# Nanobody mutations against an Arm DNA-binding domain-containing protein

The target was an Arm DNA-binding domain-containing protein from Bacteroidota.

Target sequence: MLESSFGLTFFLKVPKKPKKMRFIYFRVTVDGIPKETSTKRKWDIERWNQETGRAIGTKEDARSINNFLESLSNKIANAKTDLISNDITVTTERVSSKNKP

Starting nanobody, numbered sequentially along its chain: QVQLVESGGGLVQAGGSLRLSCAASGSIDSVLIYGWYRQAPGKQRDFLAVIYADGSTRYADSVKGRFTISRDNAKNTAYLQMNSLKVEDTAVYYCAAIIRNGNVREYWGQGTQVTVSS

The two are predicted to dock like this:
């Protein structure tokens, strides 16, 4: 089984002072190198499931934040996939450059 | 644990058609993206096609008009319909997918050989 070269996780960042409301962060890992970024959205630690990376419950605020997280997941995955396509285009351009007068 | 299993490869005459399948199995919340790639001996792995969660698609110029990617979300399966096959299409074909099962990760199939004879 080959190791995954891409990963994405959502989590609540531990603040300097104990707080119930915490910022939601995401961690993107590419080839073992992580980068963490704030969503700038806050959520209640008591209403968070770290195994799913999602808010708990069916109330409107939980549904709204989970829709946001799903949309962000798709955007990040699309961006990663589109980088591979751009690499192919760049390689083609390099070959074309060599043949210009 | 998530696995991708490819099927449908084999030997086909030039001008013929094949349909590859890529079935994702295991504990899956959703499949965000499926992609198809291929690698001929001594060459780099080439991008062929991608299908996004919203159903939109993108193709490499070399296969546009001949290959069609599709997905069946109820079966967690992607397909690659390959028409008007050429000897130059001979390669190992790989399926890749970006899948959420809590965390989001990329998975690859084992590859399936496609051989196009003249």
């Amino acid at each position: 089984m080959l190791e995954s070269s891409f990963g994405l996780t959502f989590f609540l960042k531990v603040p300097k002072k104990p707080k119930k409301m915490r910022f939601i962060y995401f961690r993107v890992t590419v080839d073992g190198i992580p980068k963490e970024t704030s969503t700038k959205r806050k959520w209640d630690i008591e209403r968070w499931n770290q195994e799913t990376g999602r808010a708990i419950g069916t109330k409107e605020d939980a549904r709204s934040i989970n829709n946001f997280l799903e949309s962000l997941s798709n955007k990040i995955a699309n961006a990663k996939t589109d980088l591979i396509s751009n690499d192919i285009t760049v390689t083609t351009e390099r070959v074309s450059s060599k043949n210009k007068p | 644990q998530v696995q991708l299993v490819e099927s449908g490869g084999g030997l086909v005459q030039a001008g013929g058609s094949l349909r590859l399948s890529c079935a994702a199995s295991g504990s899956i919340d959703s499949v965000l993206i499926y992609g198809w790639y291929r690698q001929a001996p001594g060459k780099q792995r080439d991008f062929l096609a991608v299908i996004y969660a919203d159903g939109s698609t993108r193709y490499a110029d070399s296969v546009k008009g001949r290959f069609t990617i599709s997905r069946d979300n109820a079966k967690n399966t992607a397909y690659l319909q390959m028409n008007s096959l050429k000897v130059e299409d001979t390669a190992v074909y790989y399926c890749a997918a970006i899948i959420r099962n809590g965390n989001v990760r990329e998975y690859w199939g084992q590859g399936t050989q496609v051989t196009v004879s003249s």

All structures and outcomes here were predicted by computation, not measured in experiments.

## L32->H and I98->H

With L32->H in CDR1 and I98->H in CDR3, predicted affinity was far lower than for the starting design, the current lead. Binder L32 had rested against S73 and A77 on a target helix, and I98 against F6 and A77. The mutant could not be placed reliably. Polar histidine may suit this greasy patch poorly, but neither mutation was tested alone.

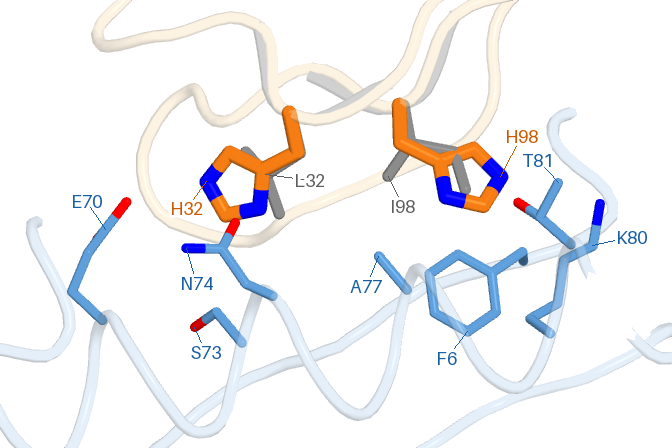
L32->H and I98->H overlaid on the earlier pose near target F6, S73 and A77, with old side chains gray, new ones orange and target residues blue. Each close-up shows one of several predicted models, with close polar atoms joined by dashes; the discussion ignores those that don't recur across predictions.

## R100->I and R105->H

The CDR3 pair R100->I and R105->H was computed to be highly unfavorable. Binder R100 had formed a salt bridge with target E70 while lying against the similarly charged R54, and R105 had only grazed target F6 and G7. No dependable binding mode emerged. Isoleucine cannot form the salt bridge, which may have mattered, although the two effects could not be separated.

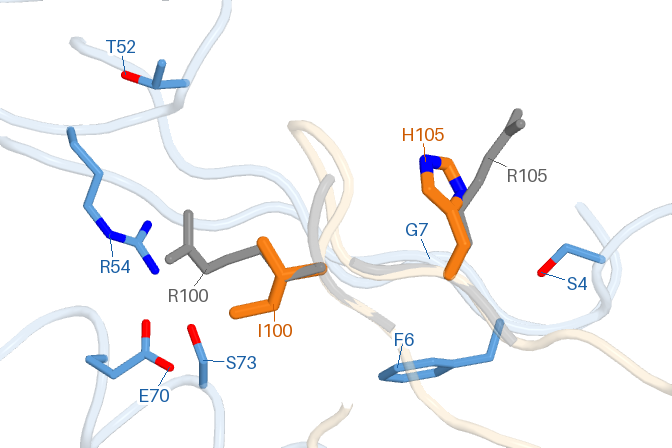
R100->I and R105->H laid onto the earlier pose near target F6, G7, R54 and E70.

## S30->P and R58->D

A mutant carrying S30->P in CDR1 and R58->D in CDR2 was predicted to bind much worse. Binder S30 had been marginally in reach of target E70, whereas R58 had made a salt bridge with D82 and a hydrogen bond to S85. The mutant's position was uncertain. Aspartate could repel target D82, and proline could distort CDR1.

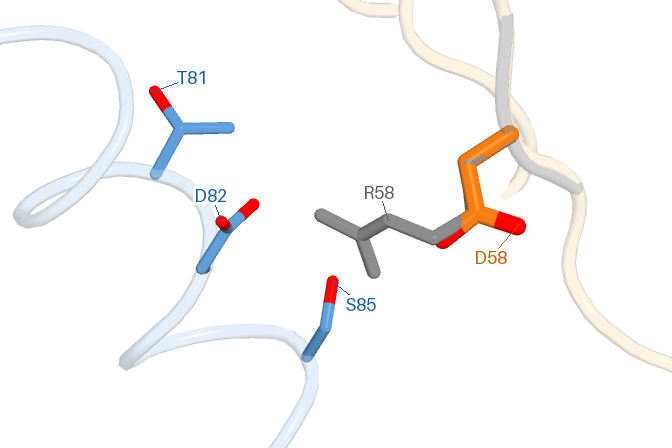
R58->D superimposed on the earlier pose beside target T81, D82 and S85.

## A53->F

A53->F in CDR2 was expected to reduce affinity. Alanine and phenylalanine both merely brushed target N74, so the large ring found no new partner. The contacts did not explain the loss.

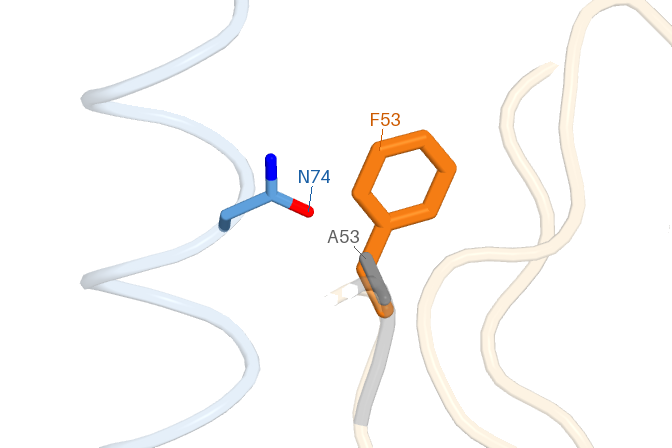
A53->F beside target N74.

## Y52->R

Predicted affinity was essentially unchanged by Y52->R in CDR2, and the mutation was not kept. The tyrosine had leaned on target N78 and hydrogen-bonded to D82. Arginine preserved the N78 contact and formed a salt bridge with D82. A charge pair need not beat a neutral hydrogen bond, since charged groups are costly to take out of water.

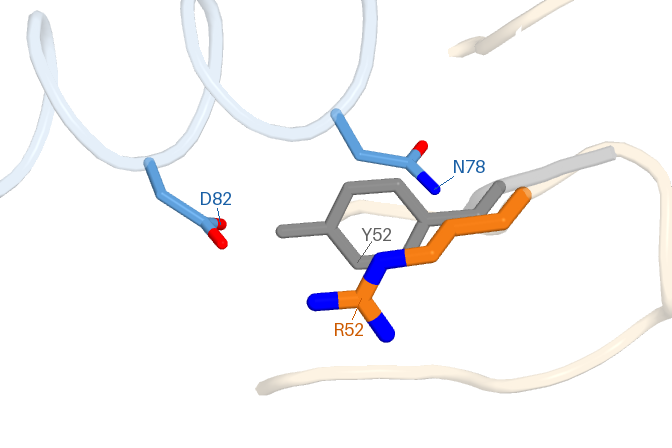
Y52->R with target N78 and D82.

## R58->Y and E106->T

Combining R58->Y in CDR2 with E106->T in CDR3 was computed to be strongly unfavorable. Binder R58 had paired with target D82 and bonded to S85. Binder E106 had paired with target K80 and met F6 through both packing and a backbone hydrogen bond. The model gave no trustworthy complex. Neutralizing the partners of D82 and K80 together was a plausible cause.

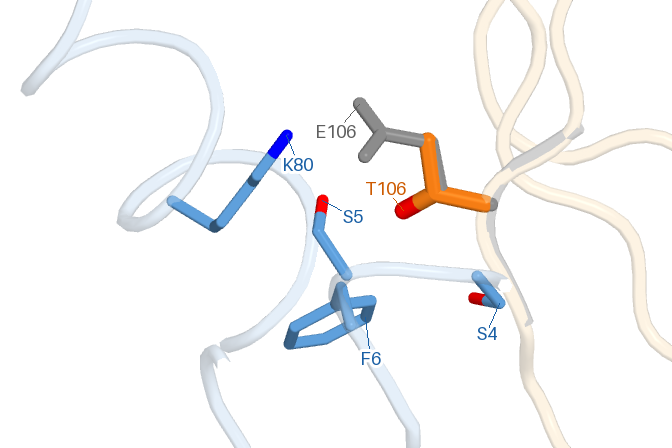
E106->T overlaid on the earlier pose near target S4, S5, F6 and K80.

## I98->M

The CDR3 mutant I98->M was predicted to bind better and became the current lead. Methionine retained isoleucine's contacts with target F6 and A77 and also reached K80. Its longer, flexible side chain probably fitted this space between strand and helix more fully. Elsewhere, binder R100 gained a hydrogen bond to the backbone of target T52, while binder V50 lost touch with T81.

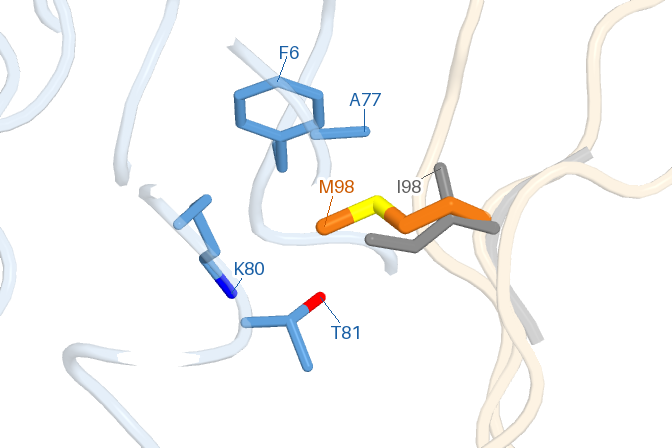
I98->M among target F6, A77, K80 and T81.

## E106->D

E106->D in CDR3 was expected to reduce affinity sharply. In the current lead, binder E106 hydrogen-bonded to target S4 and S5 and formed a salt bridge with K80. The mutant had no well-defined placement. Aspartate has the same charge but is one carbon shorter, suggesting that charge alone was insufficient here.

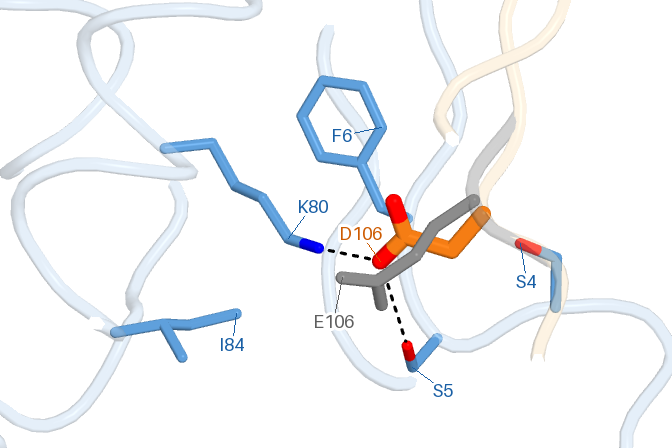
E106->D near target S4, S5, F6 and K80.

## Y52->R alongside M98

With M98 in place, Y52->R gave lower predicted affinity. Arginine again kept the contact with target N78 and replaced the hydrogen bond to D82 with a salt bridge. Binder L32 and V50 even gained contacts with target A77 and T81, respectively, so the contacts did not account for the decline. A mutation's effect can depend on the surrounding sequence.

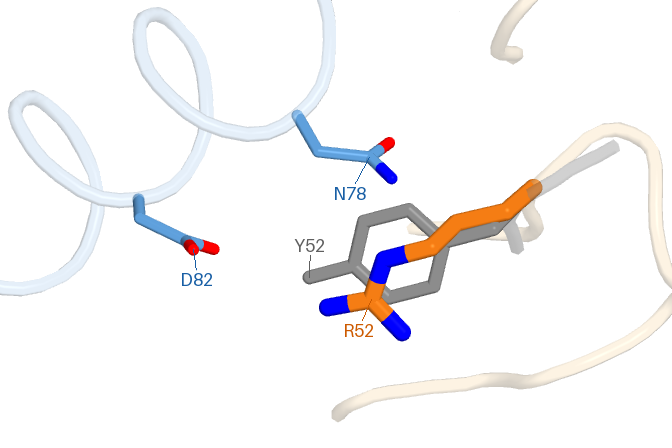
Y52->R next to target N78 and D82.

## I33->V

I33->V in CDR1 was computed to be favorable, and this mutant became the current lead. Valine, one carbon smaller, touched the same target residues: A77, N78 and T81. Binder L32 gained contact with A77, and framework Y37 gained a hydrogen bond to target S85. The trimmed side chain may have let the nanobody settle more comfortably against the helix.

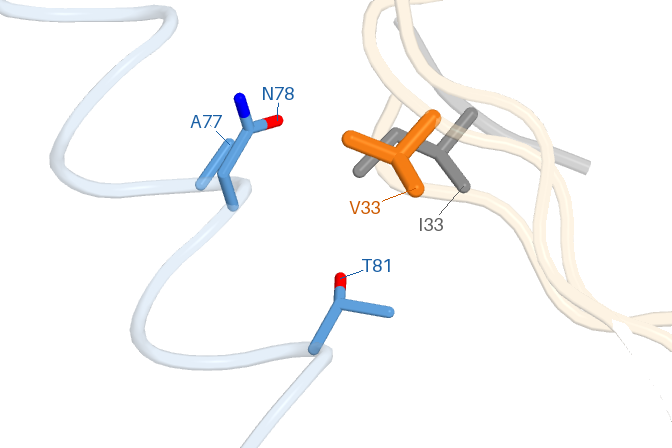
I33->V facing target A77, N78 and T81.

## R100->Q and G102->K

Predicted affinity was much lower with R100->Q and G102->K in CDR3. Binder R100 had lain against target R54 and bonded to the T52 backbone, whereas glutamine hydrogen-bonded to R54. Binder G102 had scarcely reached target E51 and T52, whereas lysine formed a salt bridge with E51. Although the charges looked better matched, losing the T52 bond or glycine's flexibility may have cost more.

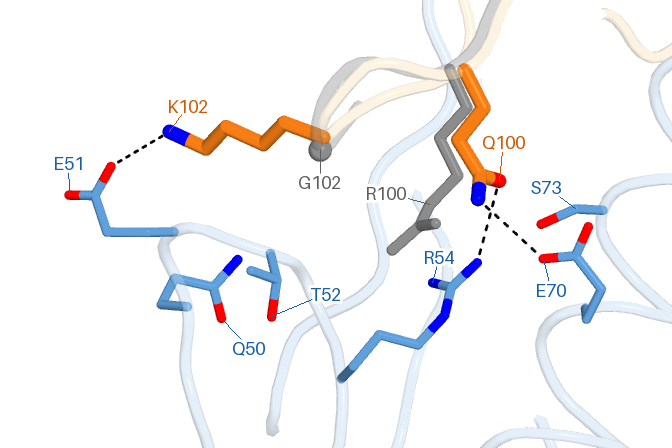
R100->Q and G102->K near target E51, T52 and R54.

## E106->D alongside V33 and M98

In this background, E106->D was predicted to bind far worse. Aspartate kept the salt bridge with target K80 and added contact with F6. Elsewhere in the binder, V50 met target T81 and R58 bonded to S85, but V33 lost N78 and Y37 lost its bond to S85. These exchanges did not clearly explain so large a drop, though the shorter side chain may have imposed a less suitable geometry.

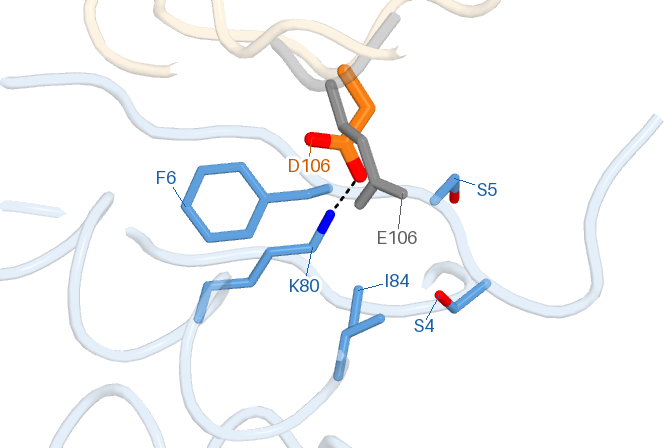
E106->D beside target F6 and K80.

## S30->F

S30->F in CDR1 was computed to be very unfavorable. The serine had made only glancing contact with target E70, yet the mutant could not be positioned with confidence. The contacts offered little explanation. Position 30 may matter for loop shape, which would also fit the earlier mutant containing proline.

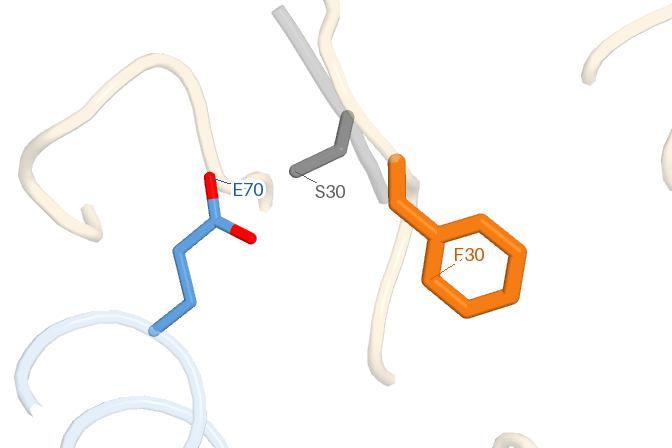
S30->F near target E70.

## Y52->R and R58->K

Together, Y52->R and R58->K in CDR2 were expected to enhance affinity, making this mutant the current lead. Binder R52 kept the contact with target N78, exchanged tyrosine's interactions with D82 for a salt bridge, and added a hydrogen bond to T81. Binder K58 preserved the salt bridge with D82 and lay against S85. Binder F47 and V50 gained contacts with target I84 and T81, respectively, while V33 lost N78 and Y37 lost its bond to S85.

The smaller lysine may have left room for R52 near D82. However, R58->K was never tested alone, and Y52->R had been tested alone only in earlier backgrounds, so the credit belonged to the pair.

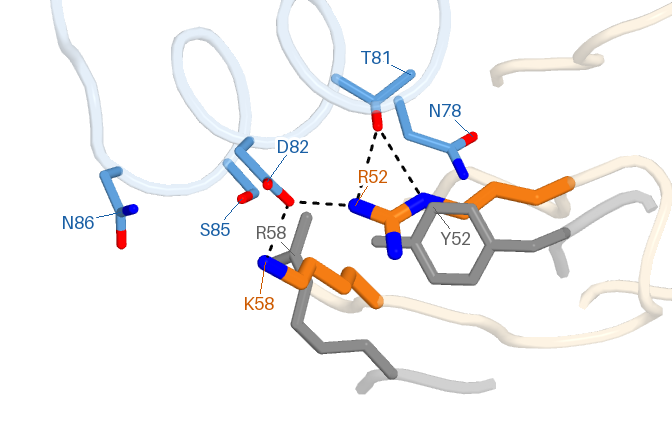
Y52->R and R58->K with target N78, T81, D82 and S85.

## V33->R and R100->F

The mutant with V33->R in CDR1 and R100->F in CDR3 was predicted to bind much worse. Binder V33 had sat against target T81, and R100 had contacted R54 and the T52 backbone. No reliable arrangement was found. Arginine might crowd the helix, and phenylalanine's ring cannot make the T52 hydrogen bond, so either could have contributed.

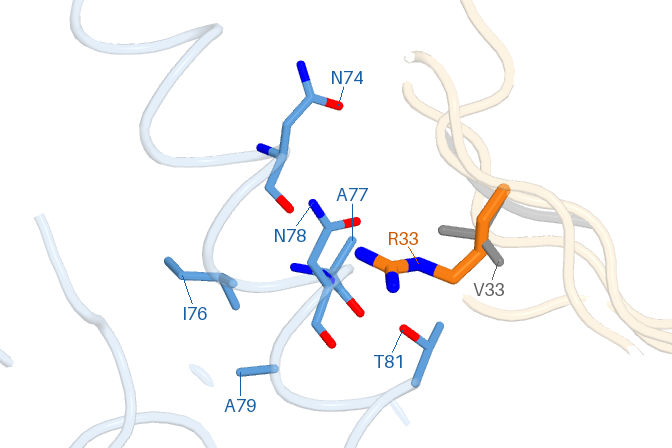
V33->R laid onto the earlier pose near target A77, N78 and T81.

## R52->K and E106->Q

R52->K in CDR2 with E106->Q in CDR3 left predicted affinity far lower. Lysine kept the contacts with target N78 and D82 but lost the hydrogen bond to T81. Glutamine kept the backbone bond with target F6 but offered K80 a hydrogen bond in place of a salt bridge. The nanobody shifted, and its R100 lost hold of target T52 and R54. Seemingly conservative mutations may thus have disturbed distant contacts.

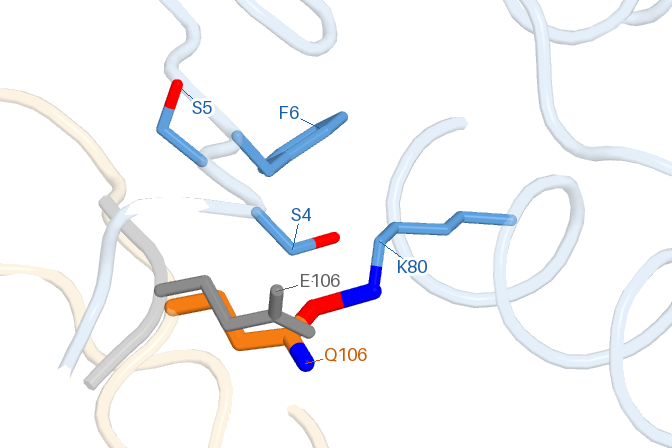
E106->Q near target S4, S5, F6 and K80.

## The final design

The best design overall carried I33->V, Y52->R, R58->K and I98->M. It had a confidently modelled interface and was predicted to bind far better than the starting nanobody.

Final sequence: QVQLVESGGGLVQAGGSLRLSCAASGSIDSVLVYGWYRQAPGKQRDFLAVIRADGSTKYADSVKGRFTISRDNAKNTAYLQMNSLKVEDTAVYYCAAMIRNGNVREYWGQGTQVTVSS

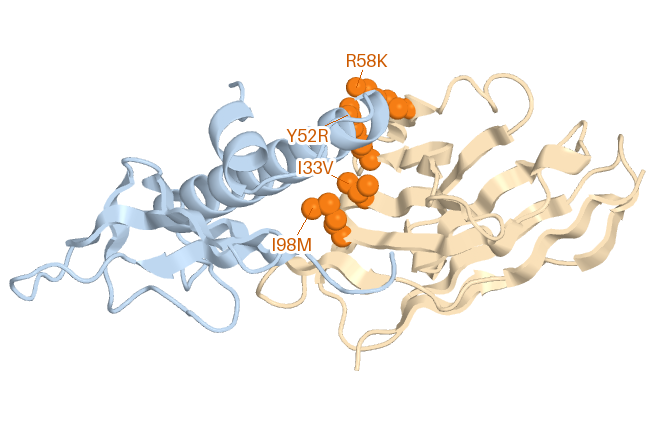
The whole final complex, with the target pale blue, the binder pale orange and side chains that differ from the start as orange spheres.

## What this target wants from a binder

The predictions favored nonpolar side chains of the right size against the target helix: valine at binder position 33 beside T81, and methionine at 98 reaching F6, A77 and K80. Binder L32 and V50 also covered this helix. Around target D82, the favored combination was arginine at 52 with lysine at 58.

In CDR3, the predictions favored full-length glutamate at 106, paired with target K80. Every mutant that replaced R100 also had much lower predicted affinity, although each carried another mutation. Binder N103 bonded to target T9, and the backbones of V104 and E106 bonded to target L8 and F6. Framework Y37, R45, F47 and W108 added contacts, but neither these nor N103 and V104 were varied.

The predictions argued against shortening E106 and against phenylalanine at 30 or 53. Paired mutations also cautioned, less conclusively, against histidine at 32 and 98, arginine at 33, an acid at 58 and a neutral residue at 106. A new salt bridge did not by itself ensure higher predicted affinity.